Minibinder variants against archaeal ribosomal protein eL18

The target was the archaeal large ribosomal subunit protein eL18.

Target sequence: MQHRAPTNPELADTIGFLKRKGRQTQTPLWTAVADYLGKSRRSRVVLNLGQVSRHASEGDTVVVPGKVLSSGDPAPKLTIAAFKFSPRALLKVEKAGGRCIPISRLVEENPSGTKVKLLR

Starting binder sequence: PDAFTILYRHLLEVMRRLYERLERRNGVETEEEERRLDRYFSIAWYYLNYEDPAAARAFLEAIQ

All structures and effects were computed, by comparing predicted interfaces, and none was measured.

1. The first mutant carried P53Y, in helix 3 of the binder, where Pro53 had no consistent contact with the target. Predicted affinity increased greatly, and this became the parent sequence. Tyr53 made no lasting contact either, but binder Met15 now lay against target Leu91, and binder Asn49 traded its packing against target Pro102 for a hydrogen bond to Glu10. The effect was probably indirect, perhaps a resettling of the helices once the rigid proline was gone.

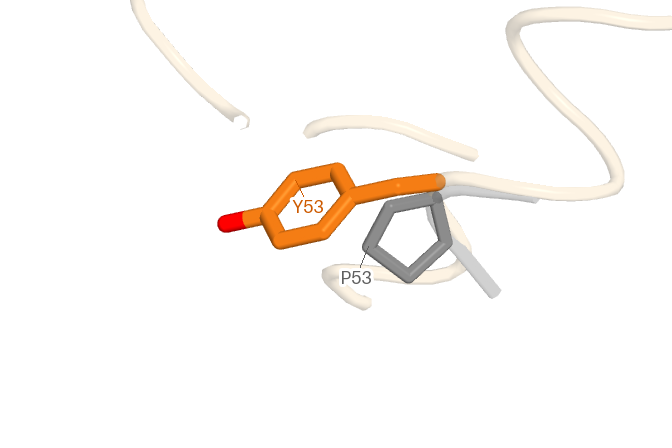
The P53Y site, with the old side chain in gray and the new in orange; target residues, blue in close-ups, are too distant to appear here. Only one of the repeated predictions is pictured each time, with dashes for its possible hydrogen bonds; only those that persist from model to model count as bonds in the text.

2. Y46N replaced a helix 2 tyrosine that rested against target Glu10. Predicted affinity was essentially unchanged, and the parent sequence was kept. Asn46 hydrogen-bonded to the same glutamate, and binder Asn49 regained contact with target Pro102. The aromatic ring seemed dispensable beside this polar part of the target.

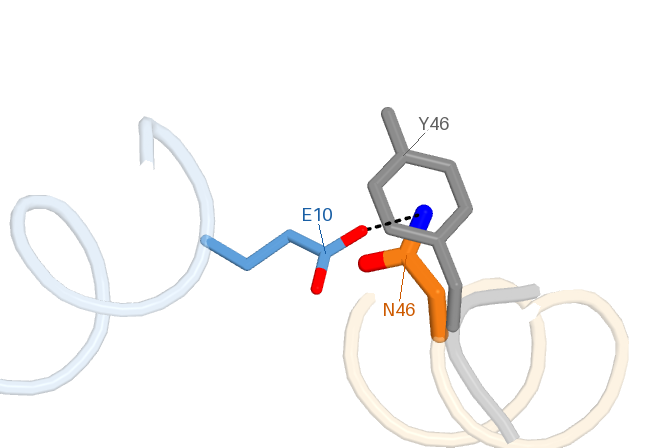
Y46N beside target Glu10.

3. N49S shortened a helix 2 residue that hydrogen-bonded to target Glu10 and Ser104. The mutant was a better predicted binder and was carried forward. Ser49 gave up those bonds and sat against target Pro102, while binder Trp45 picked up contact with target Leu90. The smaller side chain may have let the helix seat more snugly.

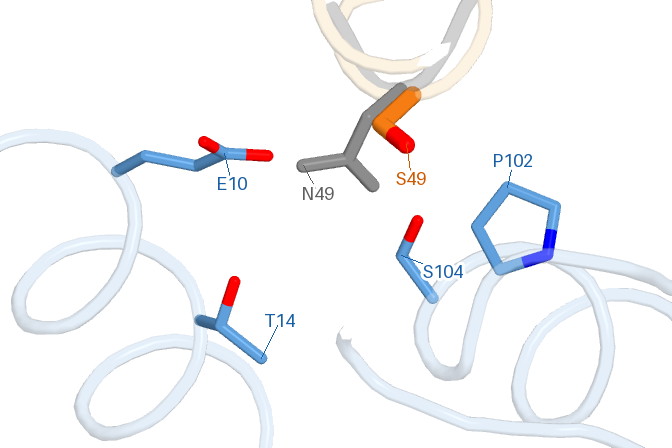
N49S with target Glu10, Thr14, Pro102 and Ser104.

4. M15V altered a helix 1 methionine in contact with target Pro87 and Leu91. The change was predicted to diminish binding and was dropped. Val15 kept both partners, but binder Tyr8 lost target Leu90, and binder Phe41 lost target Phe85 and Leu90. A new salt bridge from binder Asp38 to target Lys67 and a bond from the binder's Ser49 backbone to target Ser104 did not compensate. Valine's branched side chain suits helices poorly and may have disturbed the surrounding packing.

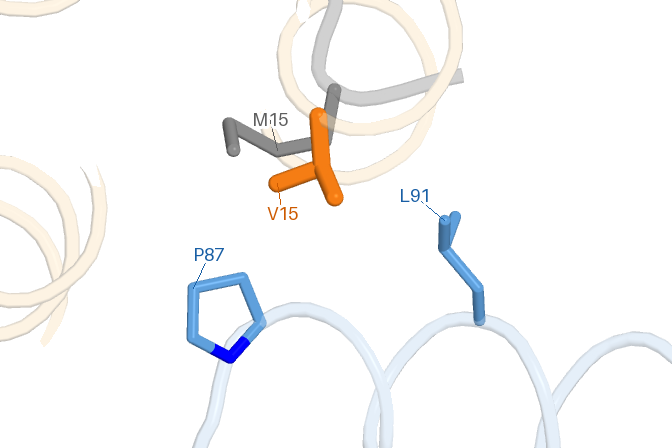
M15V with target Pro87 and Leu91.

5. Y50D replaced a helix 2 tyrosine that lay against target Glu10 and Asp13 and hydrogen-bonded to the latter. Predicted affinity decreased, so the parent sequence stood. Asp50 had no persistent partner. It was probably too short to reach, and its negative charge was ill suited to an acidic patch.

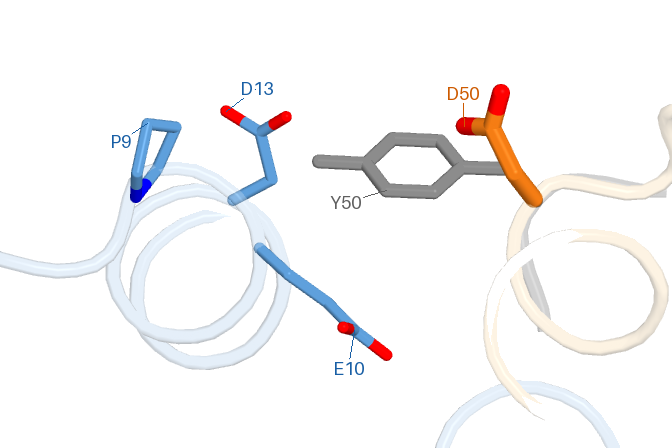
Y50D with target Pro9, Glu10 and Asp13.

6. D2L replaced the aspartate in the binder's N-terminal loop that formed a salt bridge with target Arg105. The mutant was a much poorer predicted binder and was set aside. Leu2 did not engage the target, binder Met15 and Tyr19 lost target Leu91, and binder Trp45 lost target Leu90. Although Arg105 found new partners in binder Glu51 and Tyr53, the original salt bridge may have been what held the binder in register.

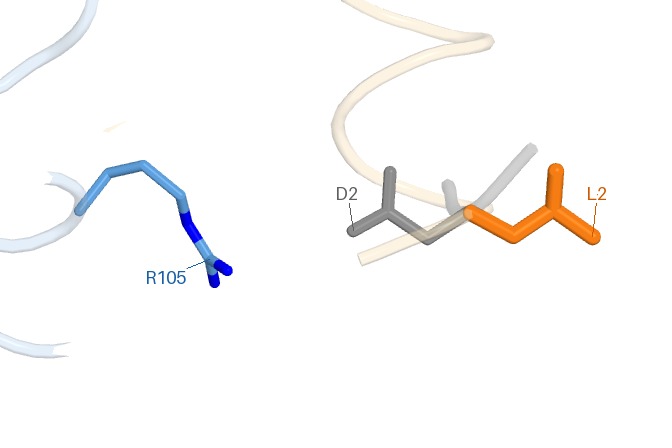
D2L near target Arg105.

7. E23Q neutralized a helix 1 glutamate that only grazed target Arg88. Predicted affinity decreased sharply, and the change was not kept. Gln23 grazed the arginine in the same way, so the contacts did not explain the loss. Glu23 had formed a salt bridge with Arg88 in the starting design, and a longer-range attraction may still have mattered.

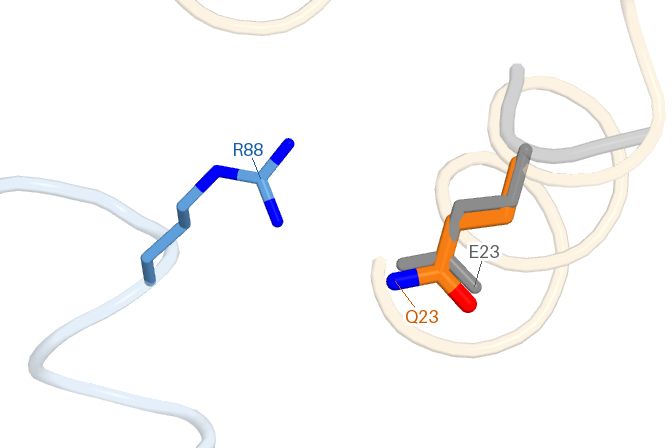
E23Q near target Arg88.

8. F4Q, F41Y and W45Y were made together. In helix 1, Phe4 had touched target Ile101, Pro102 and Arg105. In helix 2, Phe41 had touched target Phe85, Pro87 and Leu90, while Trp45 had covered target Phe85, Leu90, Ile101 and Pro102 and hydrogen-bonded to the Phe83 backbone. The combination was predicted to diminish binding severely and was discarded. The mutant could not be placed reliably on the target. Added polarity and a smaller ring at position 45 probably suited this hydrophobic surface poorly, though no single change could be blamed.

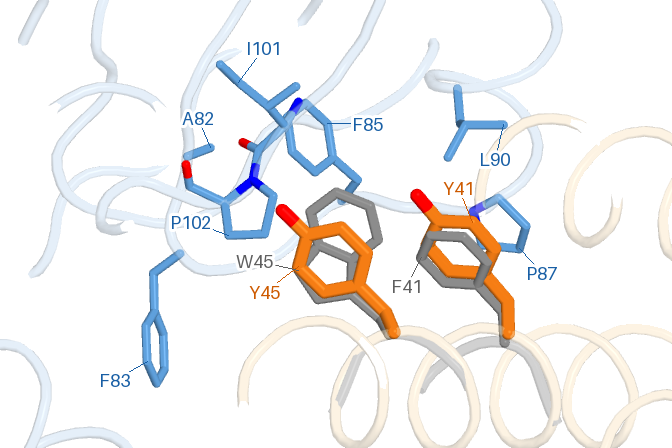
W45Y and F41Y, overlaid on the parent's pose, with target Ala82, Phe83, Phe85, Pro87, Leu90, Ile101 and Pro102.

9. This mutant combined D2A, E23Y and Y46F, at positions that had respectively paired with target Arg105, brushed Arg88 and leaned on Glu10. Predicted affinity decreased greatly, and the parent sequence was retained. Ala2 lost the salt bridge, Tyr23 lay along Arg88 and hydrogen-bonded to it, and Phe46 stayed against Glu10. Binder Met15 lost target Pro87 and Leu91, and binder Tyr19 lost Arg88. Removal of the two acids was a plausible cause, given mutants 6 and 7, but was not isolated.

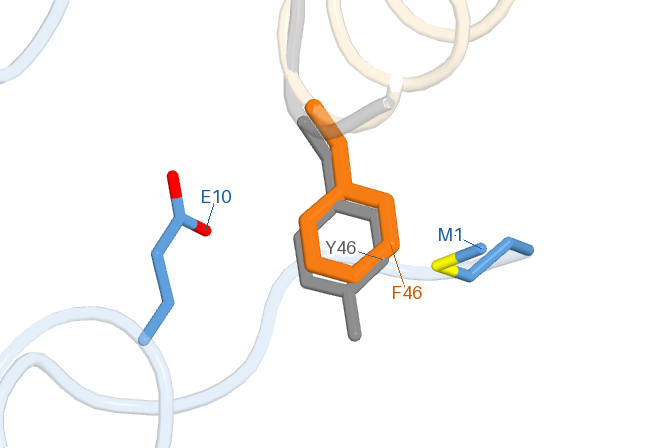
Y46F with target Met1 and Glu10.

10. L12V, D38P and E51F came together. Leu12 in helix 1 had touched target Leu90 and Glu94, Asp38 in helix 2 had touched target Pro87, and loop residue Glu51 had sat near the like charge of target Glu108. Predicted affinity stayed about level, and none of the changes was adopted. Val12 kept its partners, Pro38 scarcely reached Pro87, and Phe51 lay against target Ser104 and Glu108. Binder Ser49 and Tyr50 gained hydrogen bonds to target Ser104 and Thr14, respectively, whereas binder Tyr8, Met15 and Glu34 lost target Leu90, Leu91 and Arg88. Gains and losses may have cancelled.

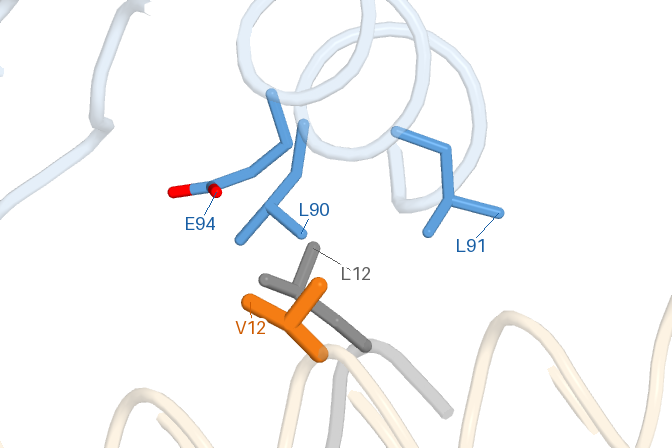
L12V with target Leu90, Leu91 and Glu94.

11. E23R reversed the charge of the glutamate at the fringe of target Arg88. The mutant was a poorer predicted binder and was not pursued. Arg23 found no stable partner, binder Met15 lost target Pro87 and Leu91, and binder Tyr19 also lost Leu91. Repulsion between the arginines may have displaced helix 1, although charge alone could not explain why neutral glutamine had cost more.

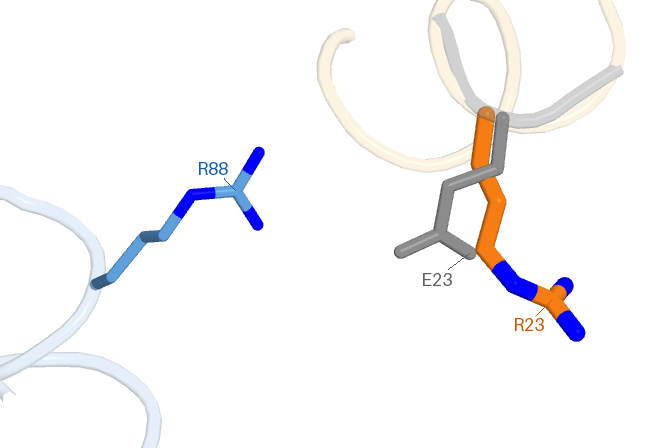
E23R near target Arg88.

12. F4Y added a hydroxyl to the ring that sat against target Ile101, Pro102 and Arg105. It was predicted to diminish binding greatly, so Phe4 stayed. Tyr4 preserved those contacts and added a hydrogen bond to the backbone of target Cys100, leaving the loss unexplained by contacts. Stripping water from the hydroxyl may have cost more than the bond returned.

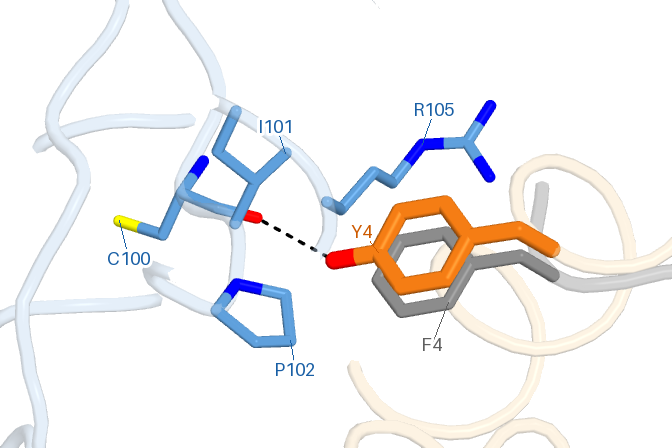
F4Y with target Cys100, Ile101, Pro102 and Arg105.

13. F41A removed the helix 2 ring that contacted target Phe85, Pro87 and Leu90. Predicted affinity increased, and the mutant became the parent sequence. Ala41 touched only Pro87, and binder Tyr8 lost Leu90. However, binder Leu11 now reached Leu90, and binder Leu12 and Arg16 reached target Leu91. Removing bulk probably let helix 1 settle against these target leucines.

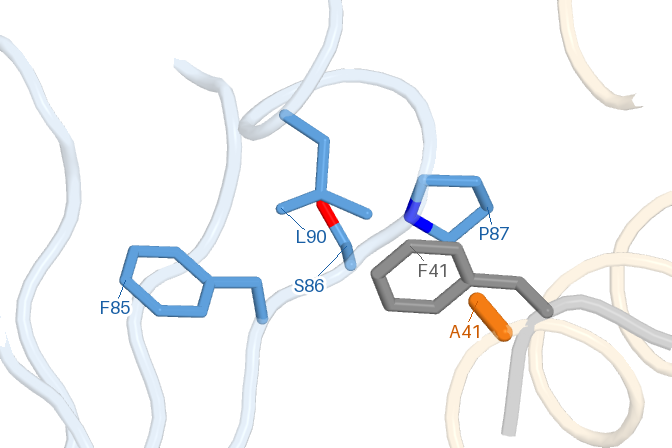
F41A with target Phe85, Ser86, Pro87 and Leu90.

14. F4Q was combined with Y40V in helix 2 and A62L in helix 3. Of the old residues, only Phe4 had consistently met the target, at Ile101, Pro102 and Arg105. This was a far poorer predicted binder and was rejected. Gln4 touched and hydrogen-bonded to Arg105 but lost both hydrophobic partners, and binder Arg16 lost target Leu91. Val40 and Leu62 stayed off the interface. Lost packing at position 4 was a likely contributor, though the other changes could have affected the binder's fold.

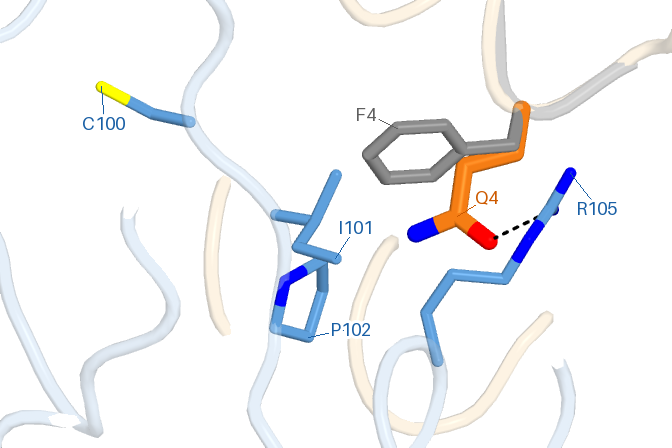
F4Q with target Cys100, Ile101, Pro102 and Arg105.

15. E29V, S42N and Y46A were introduced together. Loop residue Glu29 had no regular target contact, while in helix 2 Ser42 had skimmed target Lys84 and Tyr46 had rested on target Glu10. The set was predicted to boost binding and was carried forward. Val29 lightly touched target Arg88, Asn42 packed against Lys84, and Ala46 hardly reached Glu10. A closer fit at Lys84 may have helped, but the contributions could not be separated.

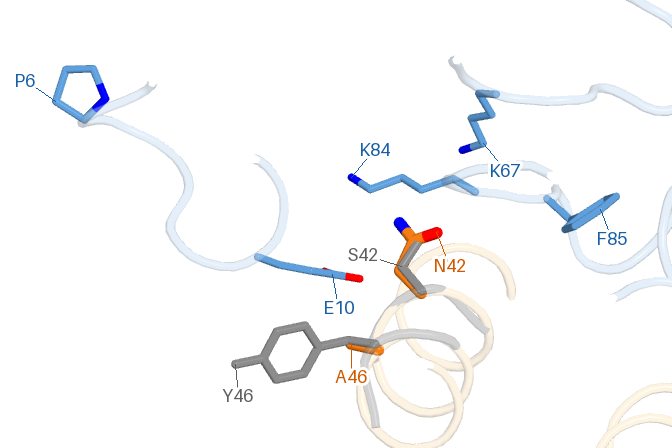
S42N and Y46A with target Pro6, Glu10, Lys67, Lys84 and Phe85.

16. Y8D replaced a helix 1 tyrosine that lay across target Arg99 and Cys100 and hydrogen-bonded to the Cys100 backbone. Predicted affinity decreased steeply, and Tyr8 was retained. No dependable binding arrangement emerged. A short, charged aspartate presumably could neither cover this target strand nor reach its backbone.

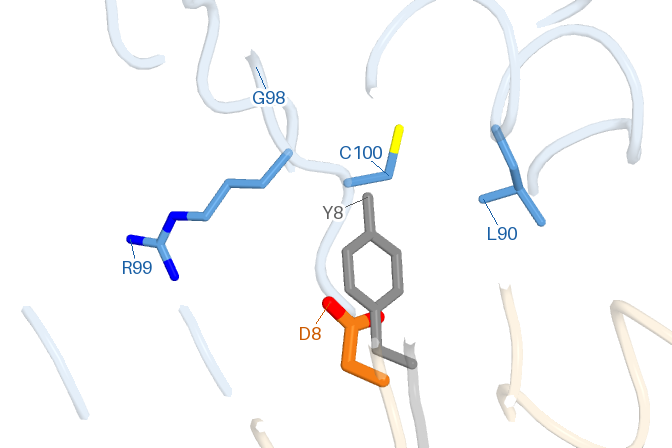
Y8D with target Leu90, Gly98, Arg99 and Cys100.

17. M15A truncated the methionine touching target Pro87 and Leu91. Predicted affinity was about the same, and the parent sequence stood. Ala15 kept only Leu91. Since alanine was tolerated, valine's earlier penalty more likely reflected shape than lost length, although the two were tested in different parent sequences.

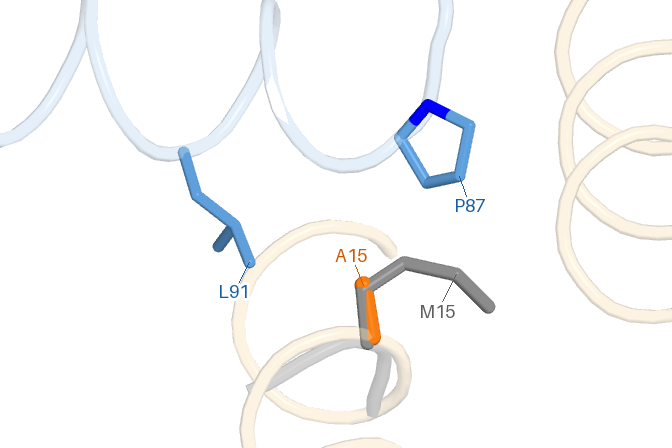
M15A with target Pro87 and Leu91.

The best design was mutant 15, a far better predicted binder than the start. It carried E29V, F41A, S42N, Y46A, N49S and P53Y.

Final binder sequence: PDAFTILYRHLLEVMRRLYERLERRNGVVTEEEERRLDRYANIAWAYLSYEDYAAARAFLEAIQ

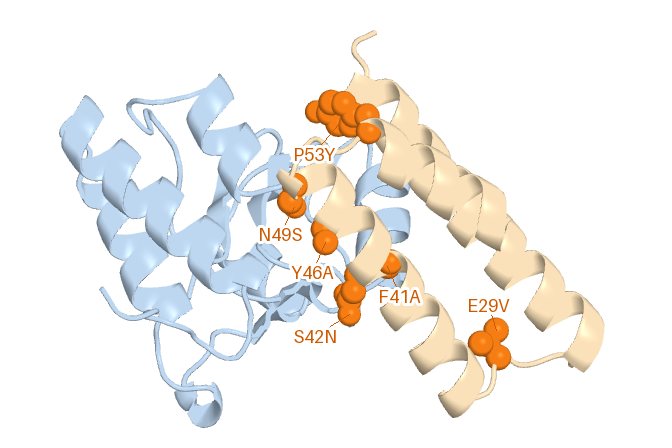
The final complex, with the target in pale blue, the binder in pale orange and side chains that differ from the start as orange spheres.

The predictions favored a binder with an aromatic core at the interface: Phe4 against target Ile101, Pro102 and Arg105, Tyr8 along target Arg99 and Cys100, and Trp45 across the target's hydrophobic patch around Phe85 and Leu90. Binder Leu11, Leu12, Met15 and Tyr19 extended the packing over the target helix bearing Pro87, Leu90 and Leu91. Small side chains were preferred at binder positions 41 and 49, and tyrosine over proline at 53, outside the interface. At the rim, the predictions favored acids at binder positions 2 and 23, facing target Arg105 and Arg88, and tyrosine at 50, against target Glu10 and Asp13. Binder position 46 needed no ring.

Changes to avoid in the binder, by the same predictions, were added polarity at position 4, even a single hydroxyl, aspartate at 8 or 50, valine at 15, and loss of the negative charge at 2 or 23.